Client: The target is a pentapeptide repeat-containing protein from Cyanophyceae.

Target sequence: MRFLFESDIISKLNLSLRGADLRNVDLRGAHLCGINLSGTNLGNANLNGADLSNADLRVVTLRGANLMLTNLSNANLSSANLGSANLMLTNLSNANLSKTHLRDADLSSAENWTEDQLSEARFCKTKLPEGCKLNPSRNCDEWQLDTLIE

Starting minibinder: MSKAYAKKAAKALRRYKKKADKQGGDDNPKAKKRYDKTKKKFYEQNGKDFGESPEEAKAEVEKYL

Predicted structure:
């Protein structure tokens, strides 16, 4: 598995990964800087400690994924599904969270966030970082559209 | 867990502690409580992730704190 995620192989297979099923994959500590994983299913993947800086994660499914200590700086997570994901101690510097689904996600100790950045995401029962003044259940009224996560 | 991961985890927990300590003069007991809660959850999740008890995960990370 590790050699498949080295930059040359993944870059070459970029478009073929859309819709790919990578559920439960073990990518702990992987060096995935700049990788294009847009549209992949990474449900319950273990990305603990991985480097996903500058990654293209648009429309990715990361439901239940372990992203603890992951570097997401400058990553594009627009329209990604991060429901129930663990984002503790994750670096969110300049990450794009536009329309990102964070239902039940844990961002309680995330680093380098801003309220403007987080305000672009959708929350329901979300654990927001200390000092964030946004309502952690702001988007629960959009429930019917997001119930597929459960 | 690996030595490399334990060092990374320790560094991140130190950064989080420094931020908590800086958040206000009389908030030190409250900030300490939040830090301790974050550590506990972190060790529990890493125990599950690496097939260790929370105590084993704590022992590995604390070698580098």
């Amino acid at each position: 598995m590790r050699f498949l995620f080295e930059s040359d192989i993944i870059s070459k297979l970029n478009l073929s990964l859309r819709g790919a099923d990578l559920r439960n994959v073990d990518l702990r500590g992987a060096h995935l800087c700049g990788i294009n994983l847009s549209g992949t299913n990474l449900g319950n993947a273990n990305l603990n400690g991985a480097d996903l800086s500058n990654a293209d994660l648009r429309v990715v499914t990361l439901r239940g994924a372990n992203l603890m200590l992951t570097n997401l700086s400058n990553a594009n997570l627009s329209s990604a599904n991060l429901g129930s994901a663990n984002l503790m101690l994750t670096n969110l510097s300049n990450a794009n969270l536009s329309k990102t689904h964070l239902r039940d996600a844990d961002l309680s100790s995330a680093e380098n966030w801003t309220e403007d950045q987080l305000s672009e995401a959708r929350f329901c029962k979300t654990k927001l970082p200390e000092g964030c003044k946004l309502n952690p259940s702001r988007n629960c009224d959009e429930w019917q559209l997001d119930t597929l996560i459960e | 867990m690996s030595k490399a991961y334990a060092k990374k985890a320790a560094k991140a927990l130190r950064r989080y502690k420094k931020k908590a300590d800086k958040q206000g003069g009389d908030d030190n007991p409250k900030a300490k409580k939040r830090y301790d809660k974050t550590k506990k959850k972190f060790y529990e999740q890493n125990g599950k992730d690496f097939g260790e008890s929370p105590e084993e995960a704590k022992a590995e990370v604390e070698k580098y704190l």

Consultant: Everything I say about structures and binding comes from computational predictions, not measurements.

Client: The first design is Thr38→Val/Phe42→Val, in the binder's second helix. Thr38 grazes target Met88 and Ser109, while Phe42 rests on target Met68, Leu69 and Leu89. How does its affinity compare with the starting binder's?

Consultant: It is predicted to outperform it, and becomes the baseline. Val38 settles against target Ser109, Val42 only brushes Met68 and Leu89, and binder Tyr5 shifts from target Asn48 and Leu69 to Arg28 and Gly29. Compact nonpolar side chains may suit this patch, though neither mutation can take the credit alone.

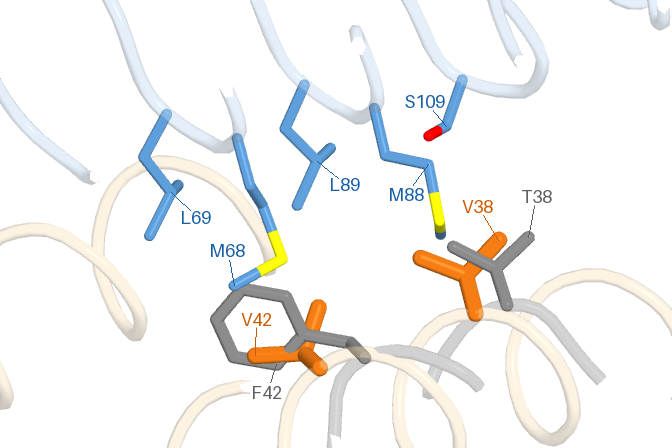
Thr38→Val/Phe42→Val near target Met68, Leu89 and Ser109, with old side chains gray, new ones orange and target residues blue. Throughout, dashed lines are the polar contacts of just the one model drawn; a bond that most other predictions lack is treated as absent in the text.

Client: Binder Phe50 lies against target Arg28. Is complex formation favoured or disfavoured by Phe50→Tyr?

Consultant: Disfavoured, in the prediction. Tyrosine adds a hydroxyl but still lies against Arg28, so the contacts don't explain the drop.

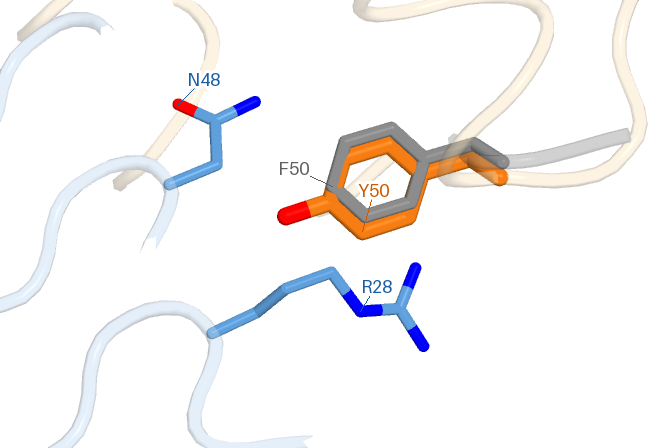
Phe50→Tyr beside target Arg28 and Asn48.

Client: I'm deciding whether to order Ala12→Tyr, in the first helix, where the alanine sits against target Leu89. Does it bind better or worse than the baseline?

Consultant: Far worse, as modelled, with no reliable placement on the target. The large ring probably cannot fit where a methyl group sits.

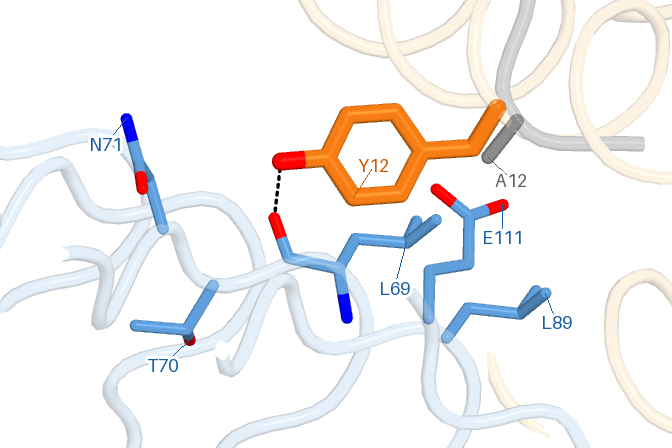
Ala12→Tyr with target Leu69, Leu89 and Glu111.

Client: Next door, binder Leu13 only skims target Leu89. After Leu13→His, how well does the design bind?

Consultant: Much less well, by prediction, and no dependable complex emerges. So light a contact hardly explains that; perhaps leucine supports the binder's own fold.

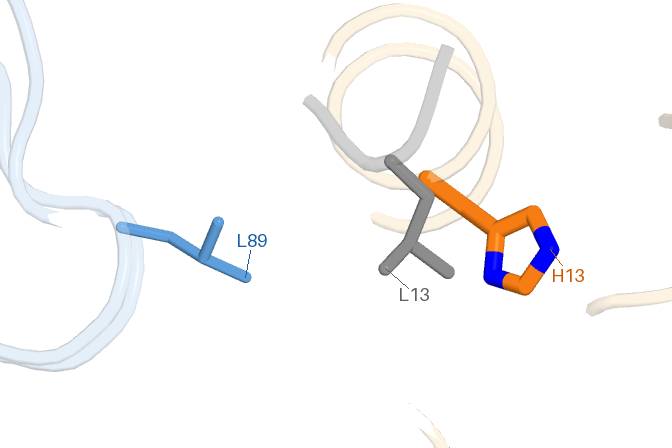
Leu13→His next to target Leu89.

Client: Binder Tyr5 leans on target Arg28 and Gly29 and hydrogen-bonds to their backbone. How does Tyr5→Gln compare with the baseline in affinity?

Consultant: Its predicted affinity is higher, so this is the new baseline. Gln5 hydrogen-bonds to target Asn48, while binder Val38 and Val42 gain packing against target Met88 and Met68, respectively. The slimmer amide may let both helices seat more snugly.

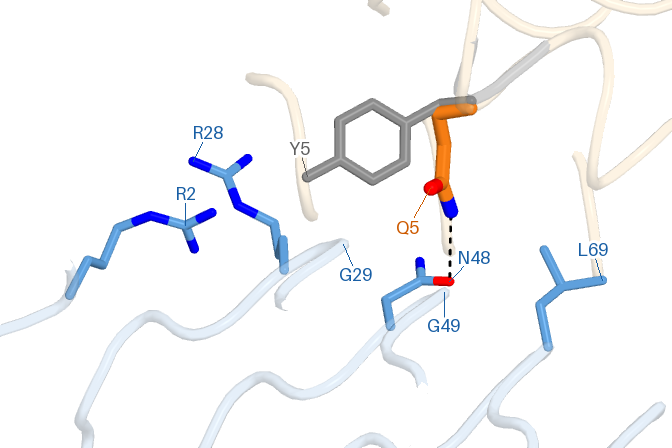
Tyr5→Gln among target Arg28, Gly29 and Asn48.

Client: With binder Val42 now against target Met68, does Val42→Leu favour or disfavour the complex?

Consultant: It is computed to disfavour it. Leu42 meets target Leu89 instead, and target Glu130 loses binder Tyr16 while gaining a salt bridge to binder Arg34. The longer side chain may nudge the helices out of position.

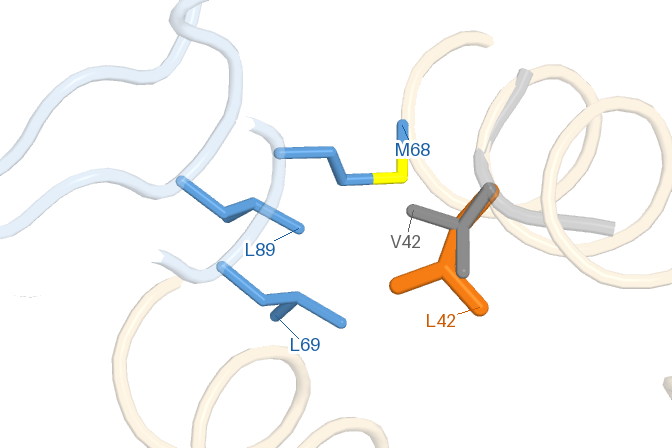
Val42→Leu with target Met68, Leu69 and Leu89.

Client: Ala9, in the binder's first helix, hardly reaches target Leu69. If I order Ala9→Phe, should I expect better or worse binding?

Consultant: Worse; predicted binding drops sharply. The ring contacts target Asn48, Met68 and Leu69, but binder Gln5 and Lys8 lose their hydrogen bonds to target Asn48 and Gly49. Its bulk seems to prop the helix away.

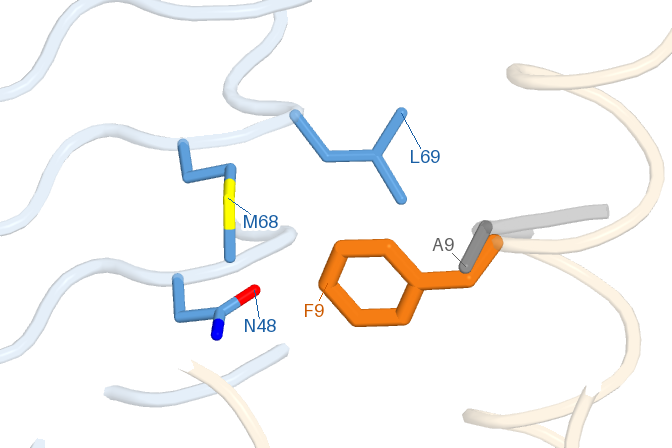
Ala9→Phe facing target Asn48, Met68 and Leu69.

Client: Binder Ala12 touches target Leu89, and binder Arg15 forms a salt bridge with target Glu111. How is binding after Ala12→Met/Arg15→His?

Consultant: It is expected to be far weaker, and the binder finds no convincing position. Crowding at 12 or loss of the positive charge at 15 could each be responsible.

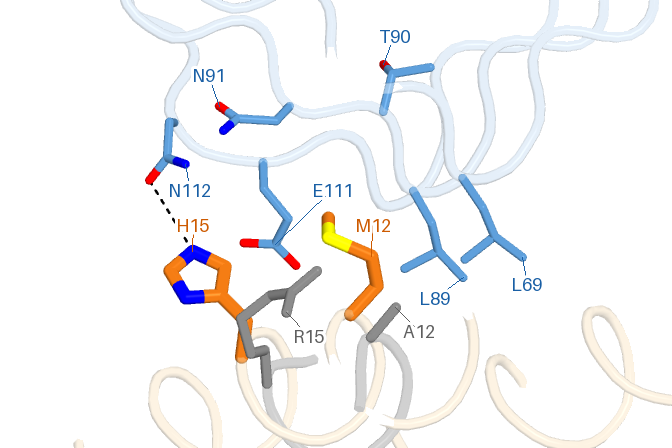
Ala12→Met/Arg15→His near target Leu89 and Glu111.

Client: Binder Lys8 rests on target Gly49 and hydrogen-bonds to its backbone. How does Lys8→Arg/Arg15→Ile, which also replaces target Glu111's partner, compare with the baseline?

Consultant: It falls far short in predicted affinity. Arg8 keeps the lysine's contacts, whereas Ile15 touches Glu111 without pairing with its charge. The second helix also loses packing on target Met68 and Met88, and binder Lys41's salt bridge to target Asp106. I suspect the change at 15, but it isn't isolated.

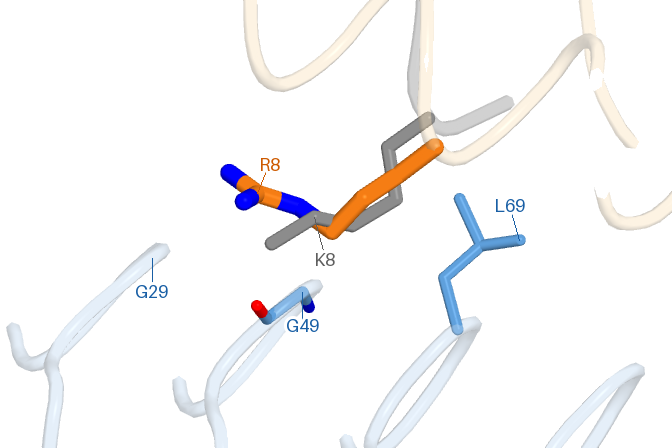
Lys8→Arg with target Gly29, Gly49 and Leu69.

Client: Binder Asp49, in the second helix, hydrogen-bonds to target Asn46, Asn48 and Asn66, and through its backbone to Arg28. Is association favoured or disfavoured by Asp49→Asn?

Consultant: Strongly disfavoured, according to the prediction, which gives no trustworthy arrangement. The shape is similar, so the target's asparagine amides probably need the carboxylate, whose oxygens both accept hydrogen bonds.

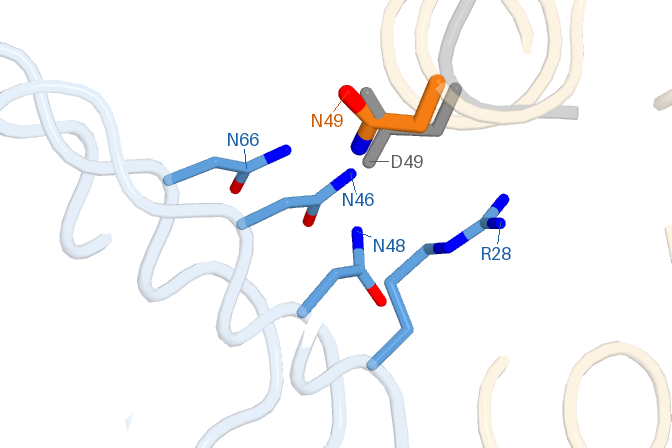
Asp49→Asn amid target Arg28, Asn46, Asn48 and Asn66.

Client: I'm considering Lys8→Ser/Asp49→Gln, which changes the partners of target Gly49 and that asparagine cluster. Does it bind better or worse?

Consultant: Much worse, computationally, with no credible docking. Losing the carboxylate may be enough, though serine may also be too short to reach Gly49.

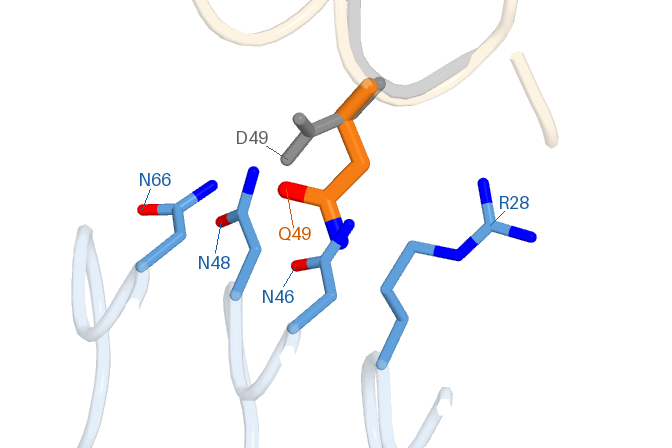
Asp49→Gln, laid onto the earlier design's pose, with target Arg28, Asn46, Asn48 and Asn66.

Client: How well does the design bind after Ala12→Ser, at the position against target Leu89?

Consultant: Far less well, the model suggests. Serine still touches Leu89, but its hydroxyl is probably costly to bury against a hydrocarbon. Together with the larger replacements, this points to a site that needs something both small and nonpolar.

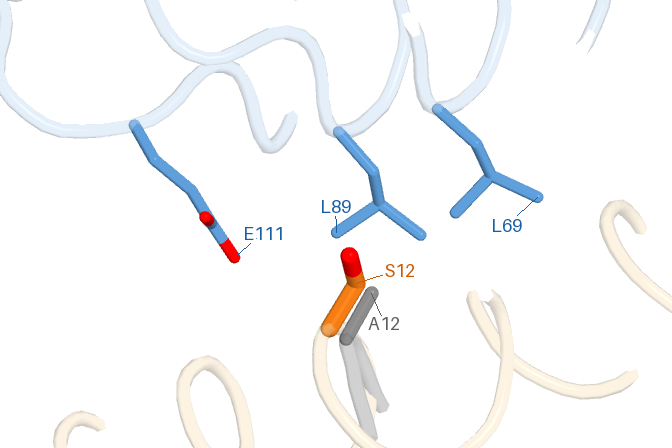
Ala12→Ser beside target Leu69, Leu89 and Glu111.

Client: Phe50→Trp changes the ring lying on target Arg28. How does its affinity compare with the baseline's?

Consultant: It comes out ahead in the prediction and becomes the baseline. Trp50 has the same partner, and its broader, electron-rich ring plausibly makes a better surface for the positively charged arginine.

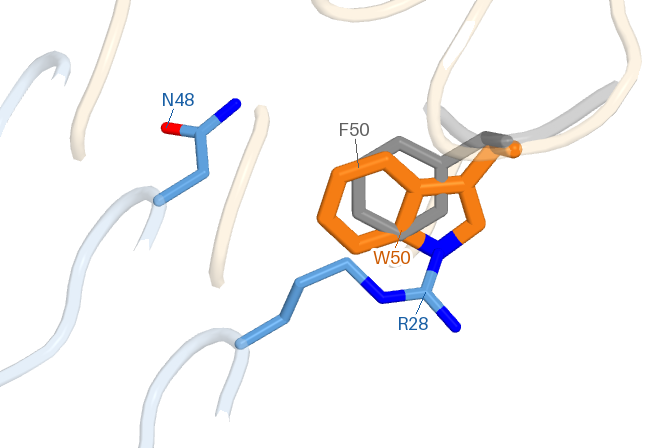
Phe50→Trp alongside target Arg28 and Asn48.

Client: The binder's own Asn46 hydrogen-bonds to target Asn48. Does Asn46→Leu favour or disfavour complex formation?

Consultant: The modelled complex is heavily disfavoured. Leu46 meets target Met68 but cannot make that hydrogen bond. Binder Gln5 and Asp49 also lose their bonds to target Asn48 and Asn66, respectively, and binder Trp50 leaves target Arg28. The asparagine appears to hold a wider network together.

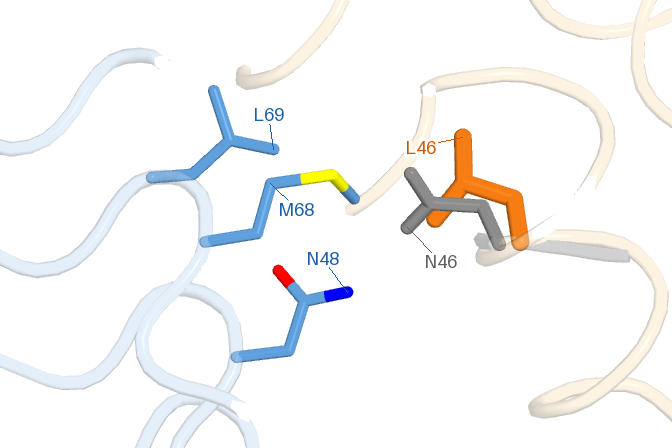
Binder Asn46→Leu with target Asn48, Met68 and Leu69.

Client: Binder Tyr16, in the first helix, contacts target Leu89 and Ser109 and both touches and hydrogen-bonds to Glu130. Before I order Tyr16→Asn, does it bind better or worse?

Consultant: Worse; predicted binding drops. Asn16 hydrogen-bonds to Ser109, but the ring's contacts go, and binder Val38 comes away from that serine. The new bond apparently cannot replace tyrosine's reach and surface.

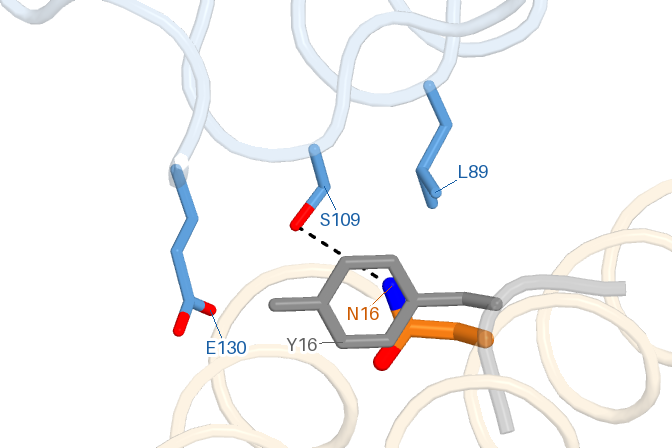
Tyr16→Asn near target Leu89, Ser109 and Glu130.

Client: Asp49→Trp replaces the residue bonded to target Arg28 and the asparagine cluster. How well does that design bind?

Consultant: Much less well than the baseline, as computed. Trp49 lies against target Asn46 and Asn66 with none of the aspartate's hydrogen bonds. Covering this polar patch seems a poor substitute for bonding to it.

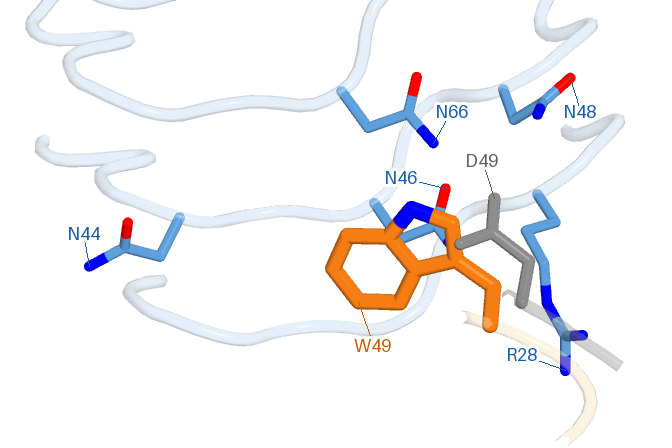
Asp49→Trp among target Arg28, Asn46, Asn48 and Asn66.

Client: Binder Lys8 bonds to target Gly49's backbone, and binder Gln45 rests against target Asn66 and Met68. How does Lys8→Met/Gln45→Lys compare with the baseline?

Consultant: Its expected affinity is far lower. Met8 touches Gly49 without the hydrogen bond, Lys45 trades Asn66 for target Met88, and binder Gln5 switches to target Asn48's backbone. The lost bond or a new charge beside methionines could be to blame.

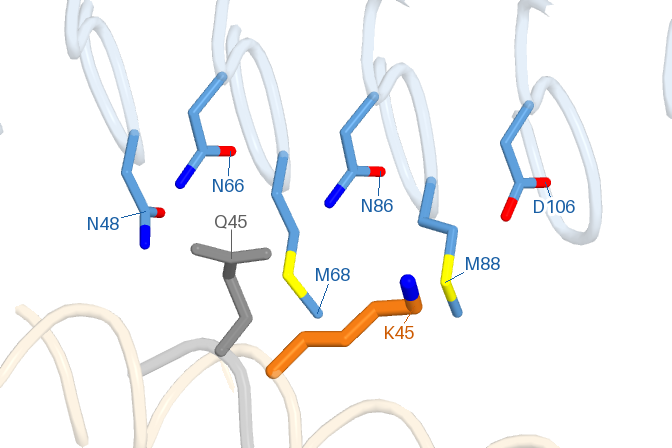
Gln45→Lys with target Asn66, Met68 and Met88.

Client: Which design is best overall?

Consultant: The one carrying Tyr5→Gln/Thr38→Val/Phe42→Val/Phe50→Trp. It is predicted to bind far better than the starting binder, with a confidently modelled interface.

Final sequence: MSKAQAKKAAKALRRYKKKADKQGGDDNPKAKKRYDKVKKKVYEQNGKDWGESPEEAKAEVEKYL

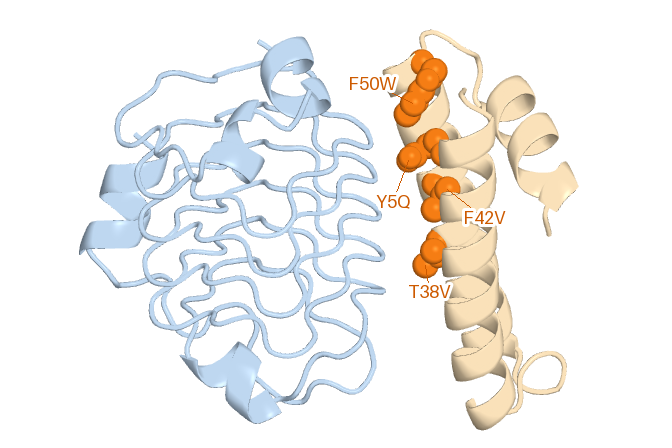
The final complex, with the target pale blue, the binder pale orange and side chains that differ from the start as orange spheres.

Client: What does this target want from a binder?

Consultant: The predictions favour hydrogen-bond partners for its loop asparagines: aspartate at binder position 49, with binder Asn46 and Gln5 addressing target Asn48. Nearby, tryptophan at 50 is the best ring tried against target Arg28.

Across target Met68, Met88 and Leu89, they favour compact nonpolar residues: alanine at 12 and valines at 38 and 42. Around these, the best design keeps binder Tyr16 reaching target Glu130, Arg15 pairing with target Glu111, Lys8 bonding to target Gly49 and Gln45 against target Asn66, although the evidence for the last three comes only from paired mutations.

They argue against bulk at binder positions 9 and 12, polar replacements at 12 and 13, and giving up the hydrogen bonds at 46 or 49 for more nonpolar contact.